Biochemist: The target is a barstar family protein from Bacillota, possibly a single domain of it: MNRYVLNGTAFTSREAAYSYMQQIFRWPDYVSHNLDALWDMLQDLHGVEIEINEARAIPEQLGDYGLRLLDVFGDLQREEGYSVHIYW

The starting design is a minibinder of 66 residues: DEEEEEKKEKIKILLDFLEGVRKAKEGPLNEILKKTKSEEEKKELRESFNEKMSEFNLKAIRAFLQ

This is the structural model for those sequences.
């Protein structure tokens, strides 16, 4: 199972967050920067382990949008074959 | 503008609550780890704790967003 590690402090803006995730997950430049596209791309990873460290920084920096980003990972955690760990 | 400021305060309260819950549960975990000799068992205990906290935090966030 592929394992990805994200650090919440890198989520300094909406654009920075998507650029960071694009780099970590190695997604193409054409992926839209929105929650629907994020969900689709995460499901295409086909069963991965994702660890998010310093996750508190995400809503601290992005507010409500940061919470919605984390909620996408919550949906992924409920999918069979995915392992999502959120550390504050 | 007032509504946005109130939302930020509610988010901060949520985040402080989640951190507090984790800290409250770390004490009992540490006591169990002191009594555990097997490093393999310690690793399993830490992993189980982290998985439970991750699930709790994400459920709390989902509830907050509703």
């Amino acid at each position: 199972m592929n394992r990805y590690v994200l650090n919440g402090t890198a989520f300094t803006s909406r654009e920075a967050a998507y650029s960071y995730m694009q780099q970590i997950f190695r997604w193409p430049d054409y992926v839209s920067h929105n929650l629907d596209a994020l969900w689709d791309m995460l499901q295409d990873l086909h069963g991965v382990e994702i660890e998010i460290n310093e996750a508190r920084a995400i809503p601290e920096q992005l507010g409500d949008y940061g919470l919605r980003l984390l909620d996408v990972f919550g949906d992924l955690q409920r999918e069979e074959g995915y392992s999502v760990h959120i550390y504050w | 503008d007032e509504e946005e400021e109130e939302k930020k305060e509610k988010i901060k309260i949520l985040l402080d609550f989640l951190e507090g819950v984790r800290k409250a549960k770390e004490g009992p975990l540490n006591e169990i780890l002191k009594k555990t000799k097997s490093e393999e068992e310690k690793k399993e205990l830490r992993e189980s704790f982290n998985e439970k906290m991750s699930e709790f935090n994400l459920k709390a966030i989902r509830a907050f967003l509703q």

How does it sit?

Structural biologist: Two binder helices lie against the target. Their I11, L14, I61, F64 and L65 gather around target L67, while L18, N57 and I61 meet target W88. Binder D16 and E19 form salt bridges with target R56, as does R62 with target D71 and D75. These structures and the effect of every replacement come from computation, not measurement.

Biochemist: The first mutant has T36I, in a binder loop with no steady contact, and L58Y, where leucine rests against target G74, Q77 and I86. Is it predicted to hold on as well as before?

Structural biologist: No, far less well, and no reliable placement emerges. Tyrosine may be too large for that spot, though T36I could contribute. The starting design remains the running best.

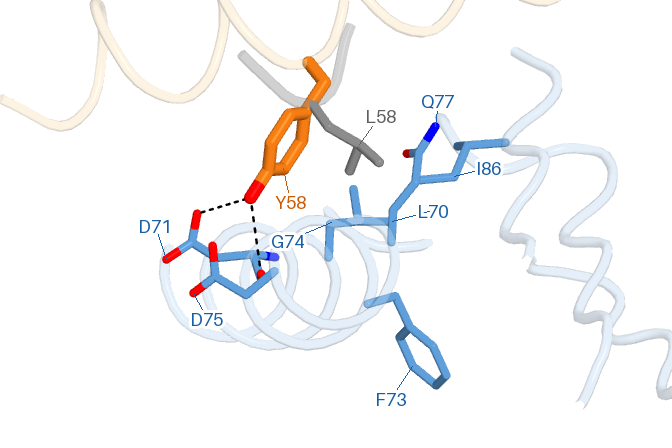
L58Y near target G74, Q77 and I86, with the old side chain gray, the new one orange and target residues blue. The close-ups each come from a single predicted structure, whose polar contacts are dashed; a bond that most other predictions lack is treated as absent in the text.

Biochemist: E55, in the binder's second helix, only grazes target Q77. Would E55L tighten or loosen the predicted grip?

Structural biologist: Tighten it, so this becomes the running best. Leucine also only grazes Q77, and binder S54 loses hydrogen bonds, so the contacts don't explain the gain.

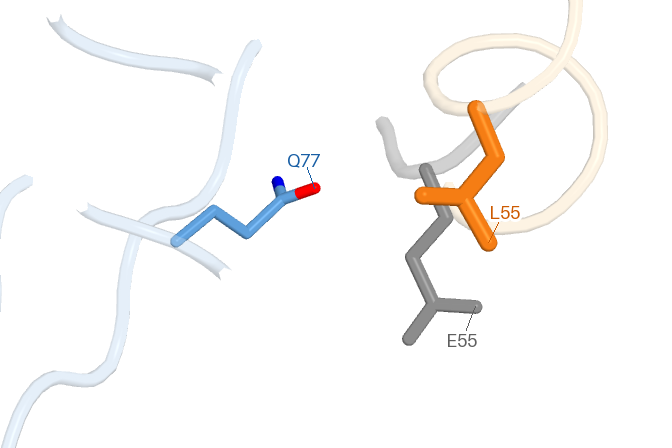
E55L beside target Q77.

Biochemist: Next come D1N, K7R, N50Q and A60S. K7 pairs with target D64, N50 hydrogen-bonds to the backbone of target I86 and touches Y87, and the others lack steady contacts. Will predicted binding be less tight?

Structural biologist: Yes, less tight. R7 loses the salt bridge, and Q50 keeps only the Y87 contact. Binder E19 also parts from target R56. Any of these losses could matter.

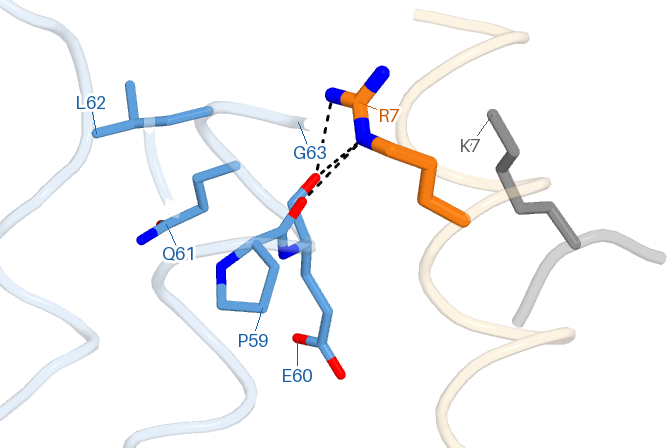
K7R near target P59, E60 and G63, with the old binder overlaid on the new pose.

Biochemist: Take K7E, P28V, S54D and K59F. Besides K7's salt bridge, the old residues offer only S54's faint contact with target Q77, I86 and W88. Does the modelled hold stay as good?

Structural biologist: No, it is much weaker. E7 reaches the backbone of target D64 but brings like charges together. D54 meets target Q77 and hydrogen-bonds to H85. Repulsion and the cost of partly burying a carboxylate are both plausible causes.

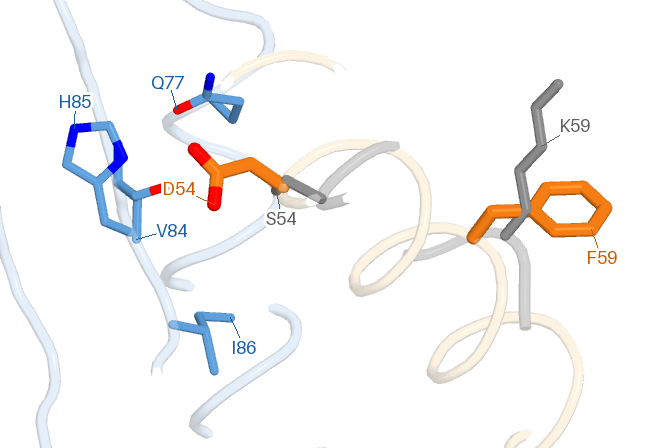
S54D and K59F near target Q77, H85 and I86, with the old binder overlaid on the new pose.

Biochemist: Would N50Q alone, changing the residue bonded to target I86, tighten or loosen the expected grip?

Structural biologist: Loosen it. Glutamine still touches target Y87 but loses the backbone bond, perhaps because its amide reaches too far. New hydrogen bonds from binder E51 and S54 apparently don't compensate.

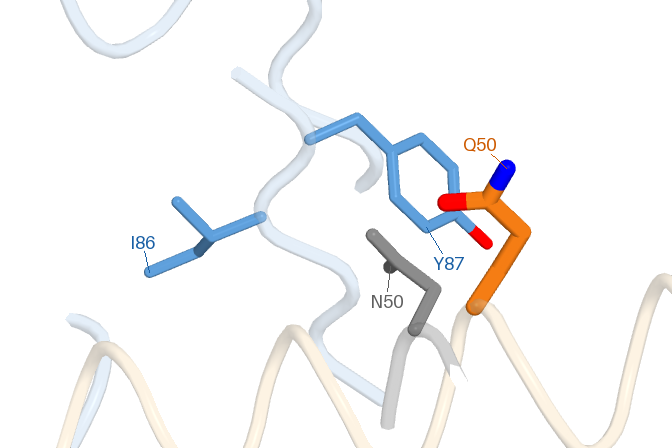
N50Q beside target I86 and Y87.

Biochemist: Binder S54 skims the target, and N57 leans on target W88. Will modelled binding be less tight after S54Y and N57F?

Structural biologist: Yes, by a wide margin. Both rings reach W88, but the binder shifts, and its I11 and L14 leave target L67. The added bulk may pry it out of position.

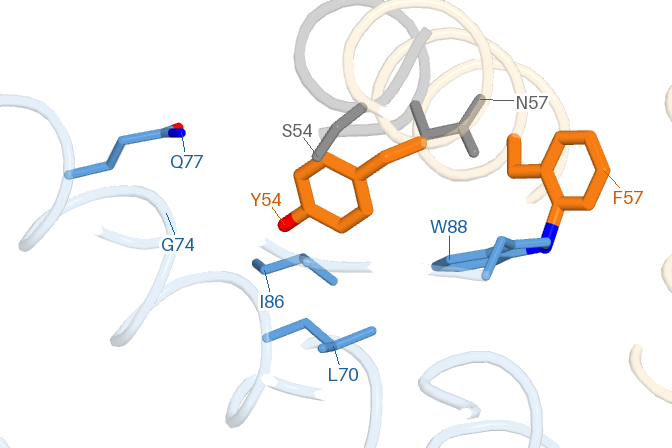
S54Y and N57F near target I86 and W88.

Biochemist: K7E changes the partner of target D64, and L55E restores glutamate beside target Q77. Is this mutant expected to hold on as well?

Structural biologist: No, less well. E7 probably repels D64, and E55 makes no steady contact. Since L55E undoes an earlier gain, repulsion needn't be the whole cause.

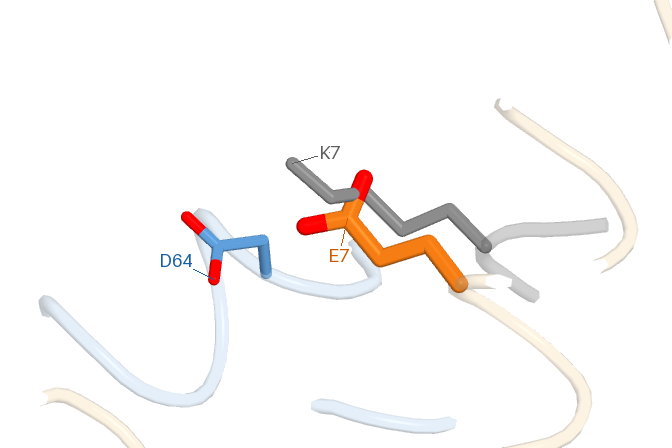
K7E beside target D64.

Biochemist: Binder L58 lies against target G74 and I86. Would L58A tighten or loosen the computed grip?

Structural biologist: Loosen it greatly. Alanine keeps G74 but loses I86. In this design, the short side chain probably leaves a hydrophobic space underfilled.

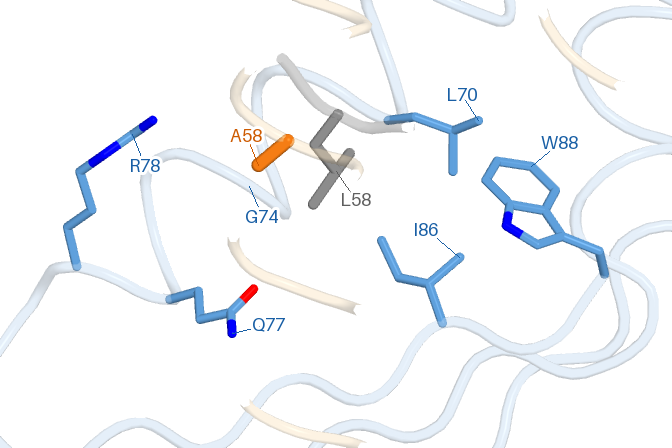
L58A near target G74, Q77 and I86.

Biochemist: In the binder's first helix, L15 rests on target R56 and P59. Will predicted binding be less tight after L15N?

Structural biologist: Yes. Asparagine hydrogen-bonds to target E60, W88 and the R56 backbone, but the binder moves and its I11 and L14 lose target L67. The polar bonds seem a poor trade for nonpolar packing.

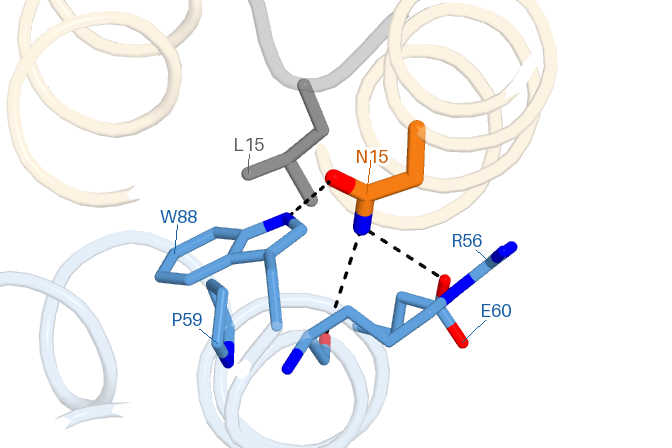
L15N among target R56, P59, E60 and W88.

Biochemist: Binder D16 has a salt bridge with target R56. Does D16W preserve the predicted hold?

Structural biologist: No, it weakens it. Tryptophan finds no steady partner, so the missing charge pair is the likely reason.

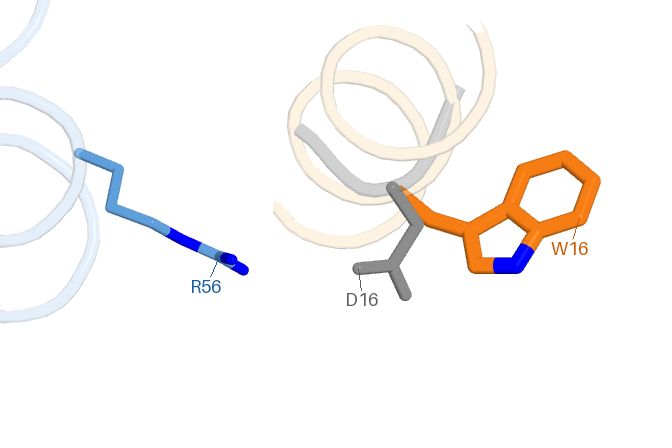
D16W near target R56.

Biochemist: Binder N57 touches target W88, and R62 pairs with target D71 and D75, near the like charge of R78. Would N57I with R62K tighten or loosen the modelled grip?

Structural biologist: Tighten it, and both join E55L in the running best. I57 contacts target I86 as well as W88, K62 keeps the salt bridges, and binder L15 and L18 now reach W88. Better hydrophobic cover for that ring may be the reason, though neither replacement is isolated.

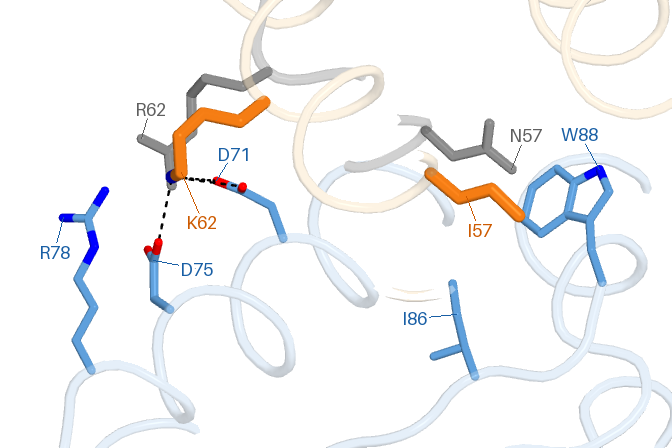
R62K and N57I with target D71, D75, R78, I86 and W88.

Biochemist: Now I11P, S54F, I57F and F64L. I11 and F64 both touch target L67, while S54 and I57 meet target I86. Is the predicted hold maintained?

Structural biologist: No, it falls sharply, with no dependable bound arrangement. Proline may disrupt the first helix and the new rings may crowd the interface, but their effects can't be separated.

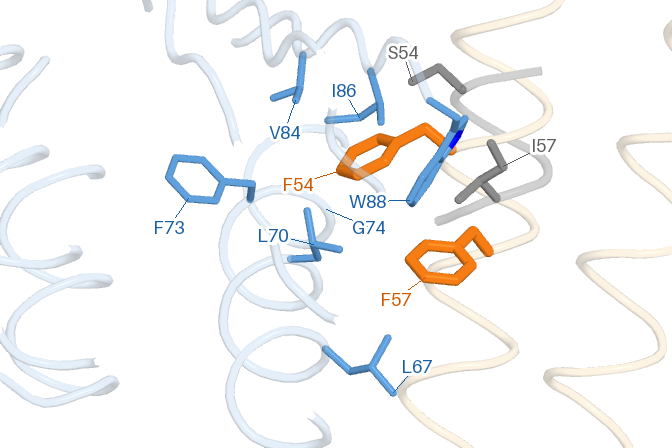
S54F and I57F near target L70, I86 and W88.

Biochemist: Binder F49 has no lasting contact with the target. Will computed binding be less tight after F49S?

Structural biologist: No, about equally tight. Serine makes no steady contact either, which probably explains it. The running best keeps F49.

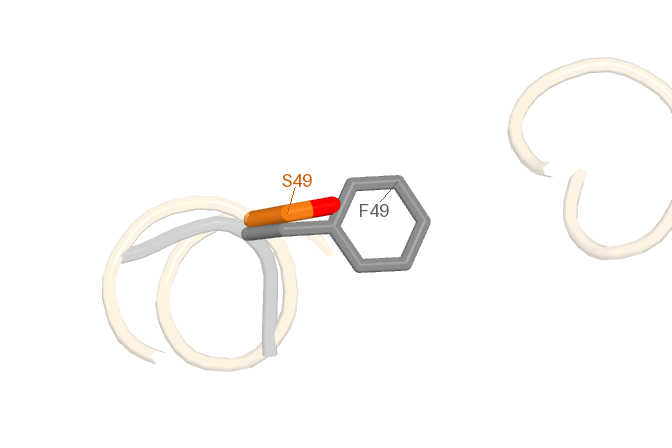
F49S, with no target residue close enough to draw.

Biochemist: Binder N50 now touches just target Y87, and I57 sits on target I86 and W88. Would N50Q with I57V tighten or loosen the predicted grip?

Structural biologist: Neither, likely, and neither is kept. Both retain their partners. Glutamine may cost less here because N50 already lacks its backbone bond, although valine could be offsetting a loss.

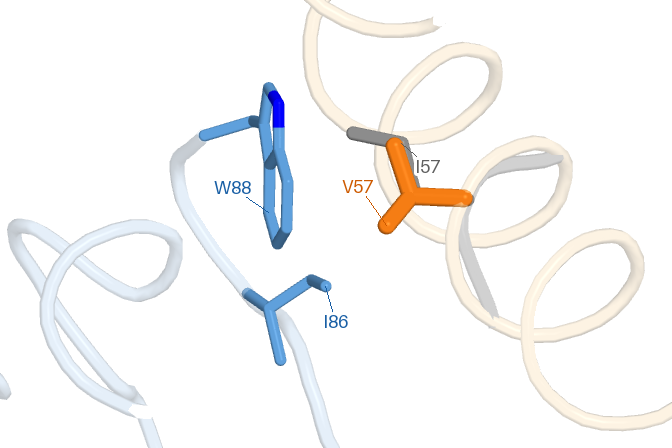
I57V beside target I86 and W88.

Biochemist: Binder K62 bridges target D71 and D75, and F64 covers target L67. With K62R and F64N, is the modelled hold as good?

Structural biologist: No, far poorer. R62 pairs only with D71, N64 loses L67, and the binder shifts. Arginine served at 62 earlier, so I suspect mainly the loss of the nonpolar ring.

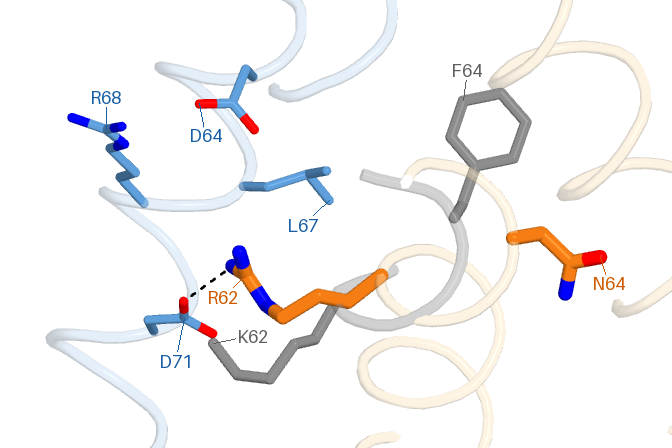
K62R and F64N near target L67 and D71, with the old binder overlaid on the new pose.

Biochemist: Consider L15W, E19W, N50F and K62G. L15 touches target P59, E60 and W88, N50 touches target Y87, and E19 and K62 make salt bridges. Will expected binding be less tight?

Structural biologist: Yes, much less, and the binder can't be placed with confidence. Removing charges from both helices while adding large rings may be too disruptive.

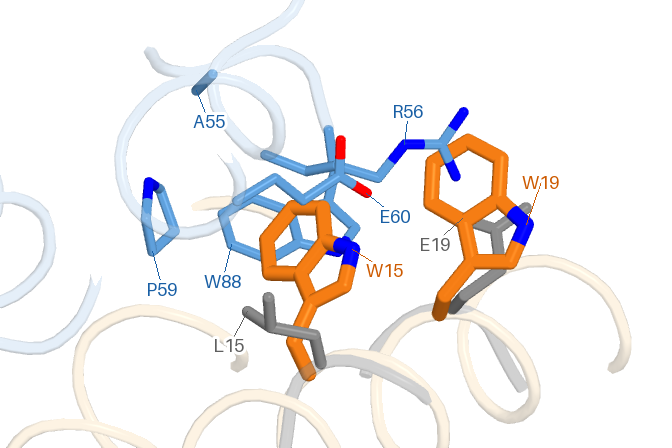
L15W and E19W near target R56, P59 and W88, with the mutant overlaid on the earlier pose.

Biochemist: What about E19V, L55Q, I61Y and K62Q? E19 and K62 make those same bridges, L55 brushes target Q77, and I61 nestles among target L67, L70 and W88. Is the predicted grip tighter or looser?

Structural biologist: Far looser, again without a trustworthy placement. Lost charge pairs and an oversized residue at 61 are plausible contributors.

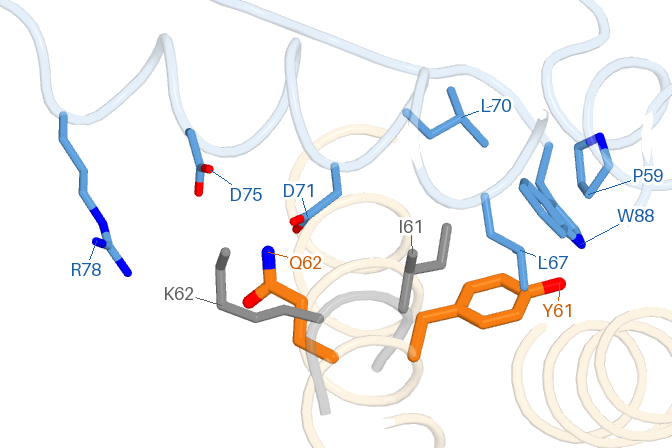
I61Y and K62Q near target L67, D71, D75 and W88, with the mutant overlaid on the earlier pose.

Biochemist: Binder A60 has no steady target partner. Is A60S alone expected to hold on as well?

Structural biologist: Yes, about as well, probably because serine has none either. It isn't carried forward.

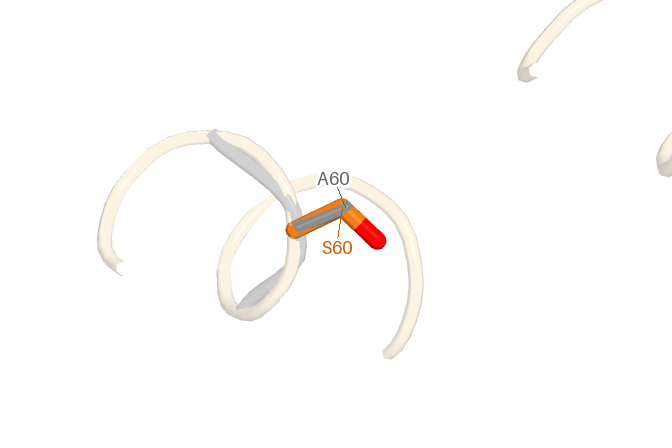
A60S, with no target residue within drawing range.

Biochemist: Take K7Y, I13K, P28G and L58A. K7 rests against target D64, L58 against target G74 and I86, and the others lack steady contacts. Will predicted binding be less tight?

Structural biologist: No, tighter, and all four enter the running best. Y7 lies against D64 and hydrogen-bonds to it. A58 hardly reaches the target, but binder S54 and L55 engage target Q77. L58A alone was very costly earlier, so its companions, or the intervening N57I and R62K, may compensate. No single replacement can take the credit.

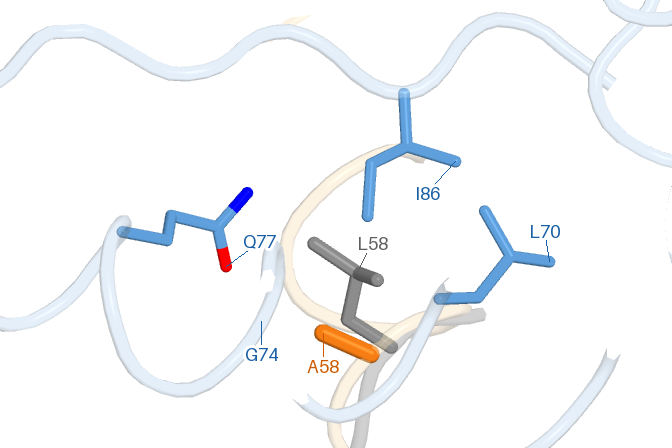
L58A near target L70, G74, Q77 and I86.

Biochemist: Which design is best overall?

Structural biologist: That one, predicted to bind far better than the start, with a confidently modelled interface. It carries K7Y, I13K, P28G, E55L, N57I, L58A and R62K: DEEEEEYKEKIKKLLDFLEGVRKAKEGGLNEILKKTKSEEEKKELRESFNEKMSLFIAKAIKAFLQ

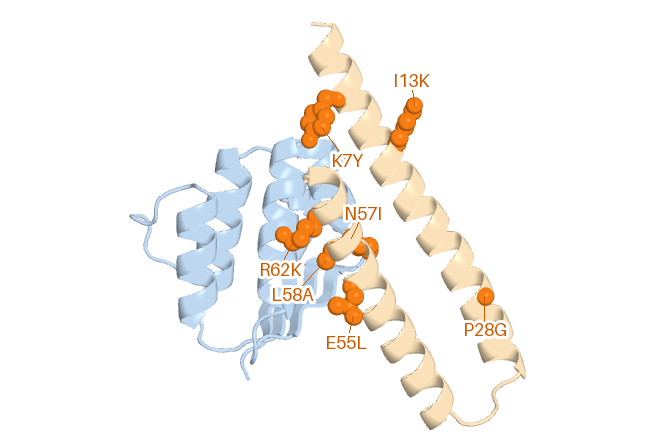
The final complex, with the target pale blue, the binder pale orange and side chains that differ from the start as orange spheres.

Biochemist: So what does this target want from a binder?

Structural biologist: The predictions favor nonpolar cover for target L67, from binder I11, L14, I61, F64 and L65, and for target W88, from binder L15, L18, I57 and I61. Around that core they favor complementary charges: acids at binder 16 and 19 toward target R56, though only E19 keeps its bridge in the final design, and a base at 62 toward target D71 and D75. Binder position 7 suits lysine or tyrosine beside target D64, 55 prefers leucine to glutamate, and asparagine is the safer choice at 50.

They disfavor an acid at binder 7 and asparagine at 15 or 64. Mutants with aromatic rings at 54, 57, 58 or 61 all fare badly, so small or aliphatic side chains look safer there. Most of those warnings rest on combined replacements, and L58A shows that a replacement costly alone can still belong to a design with better predicted binding.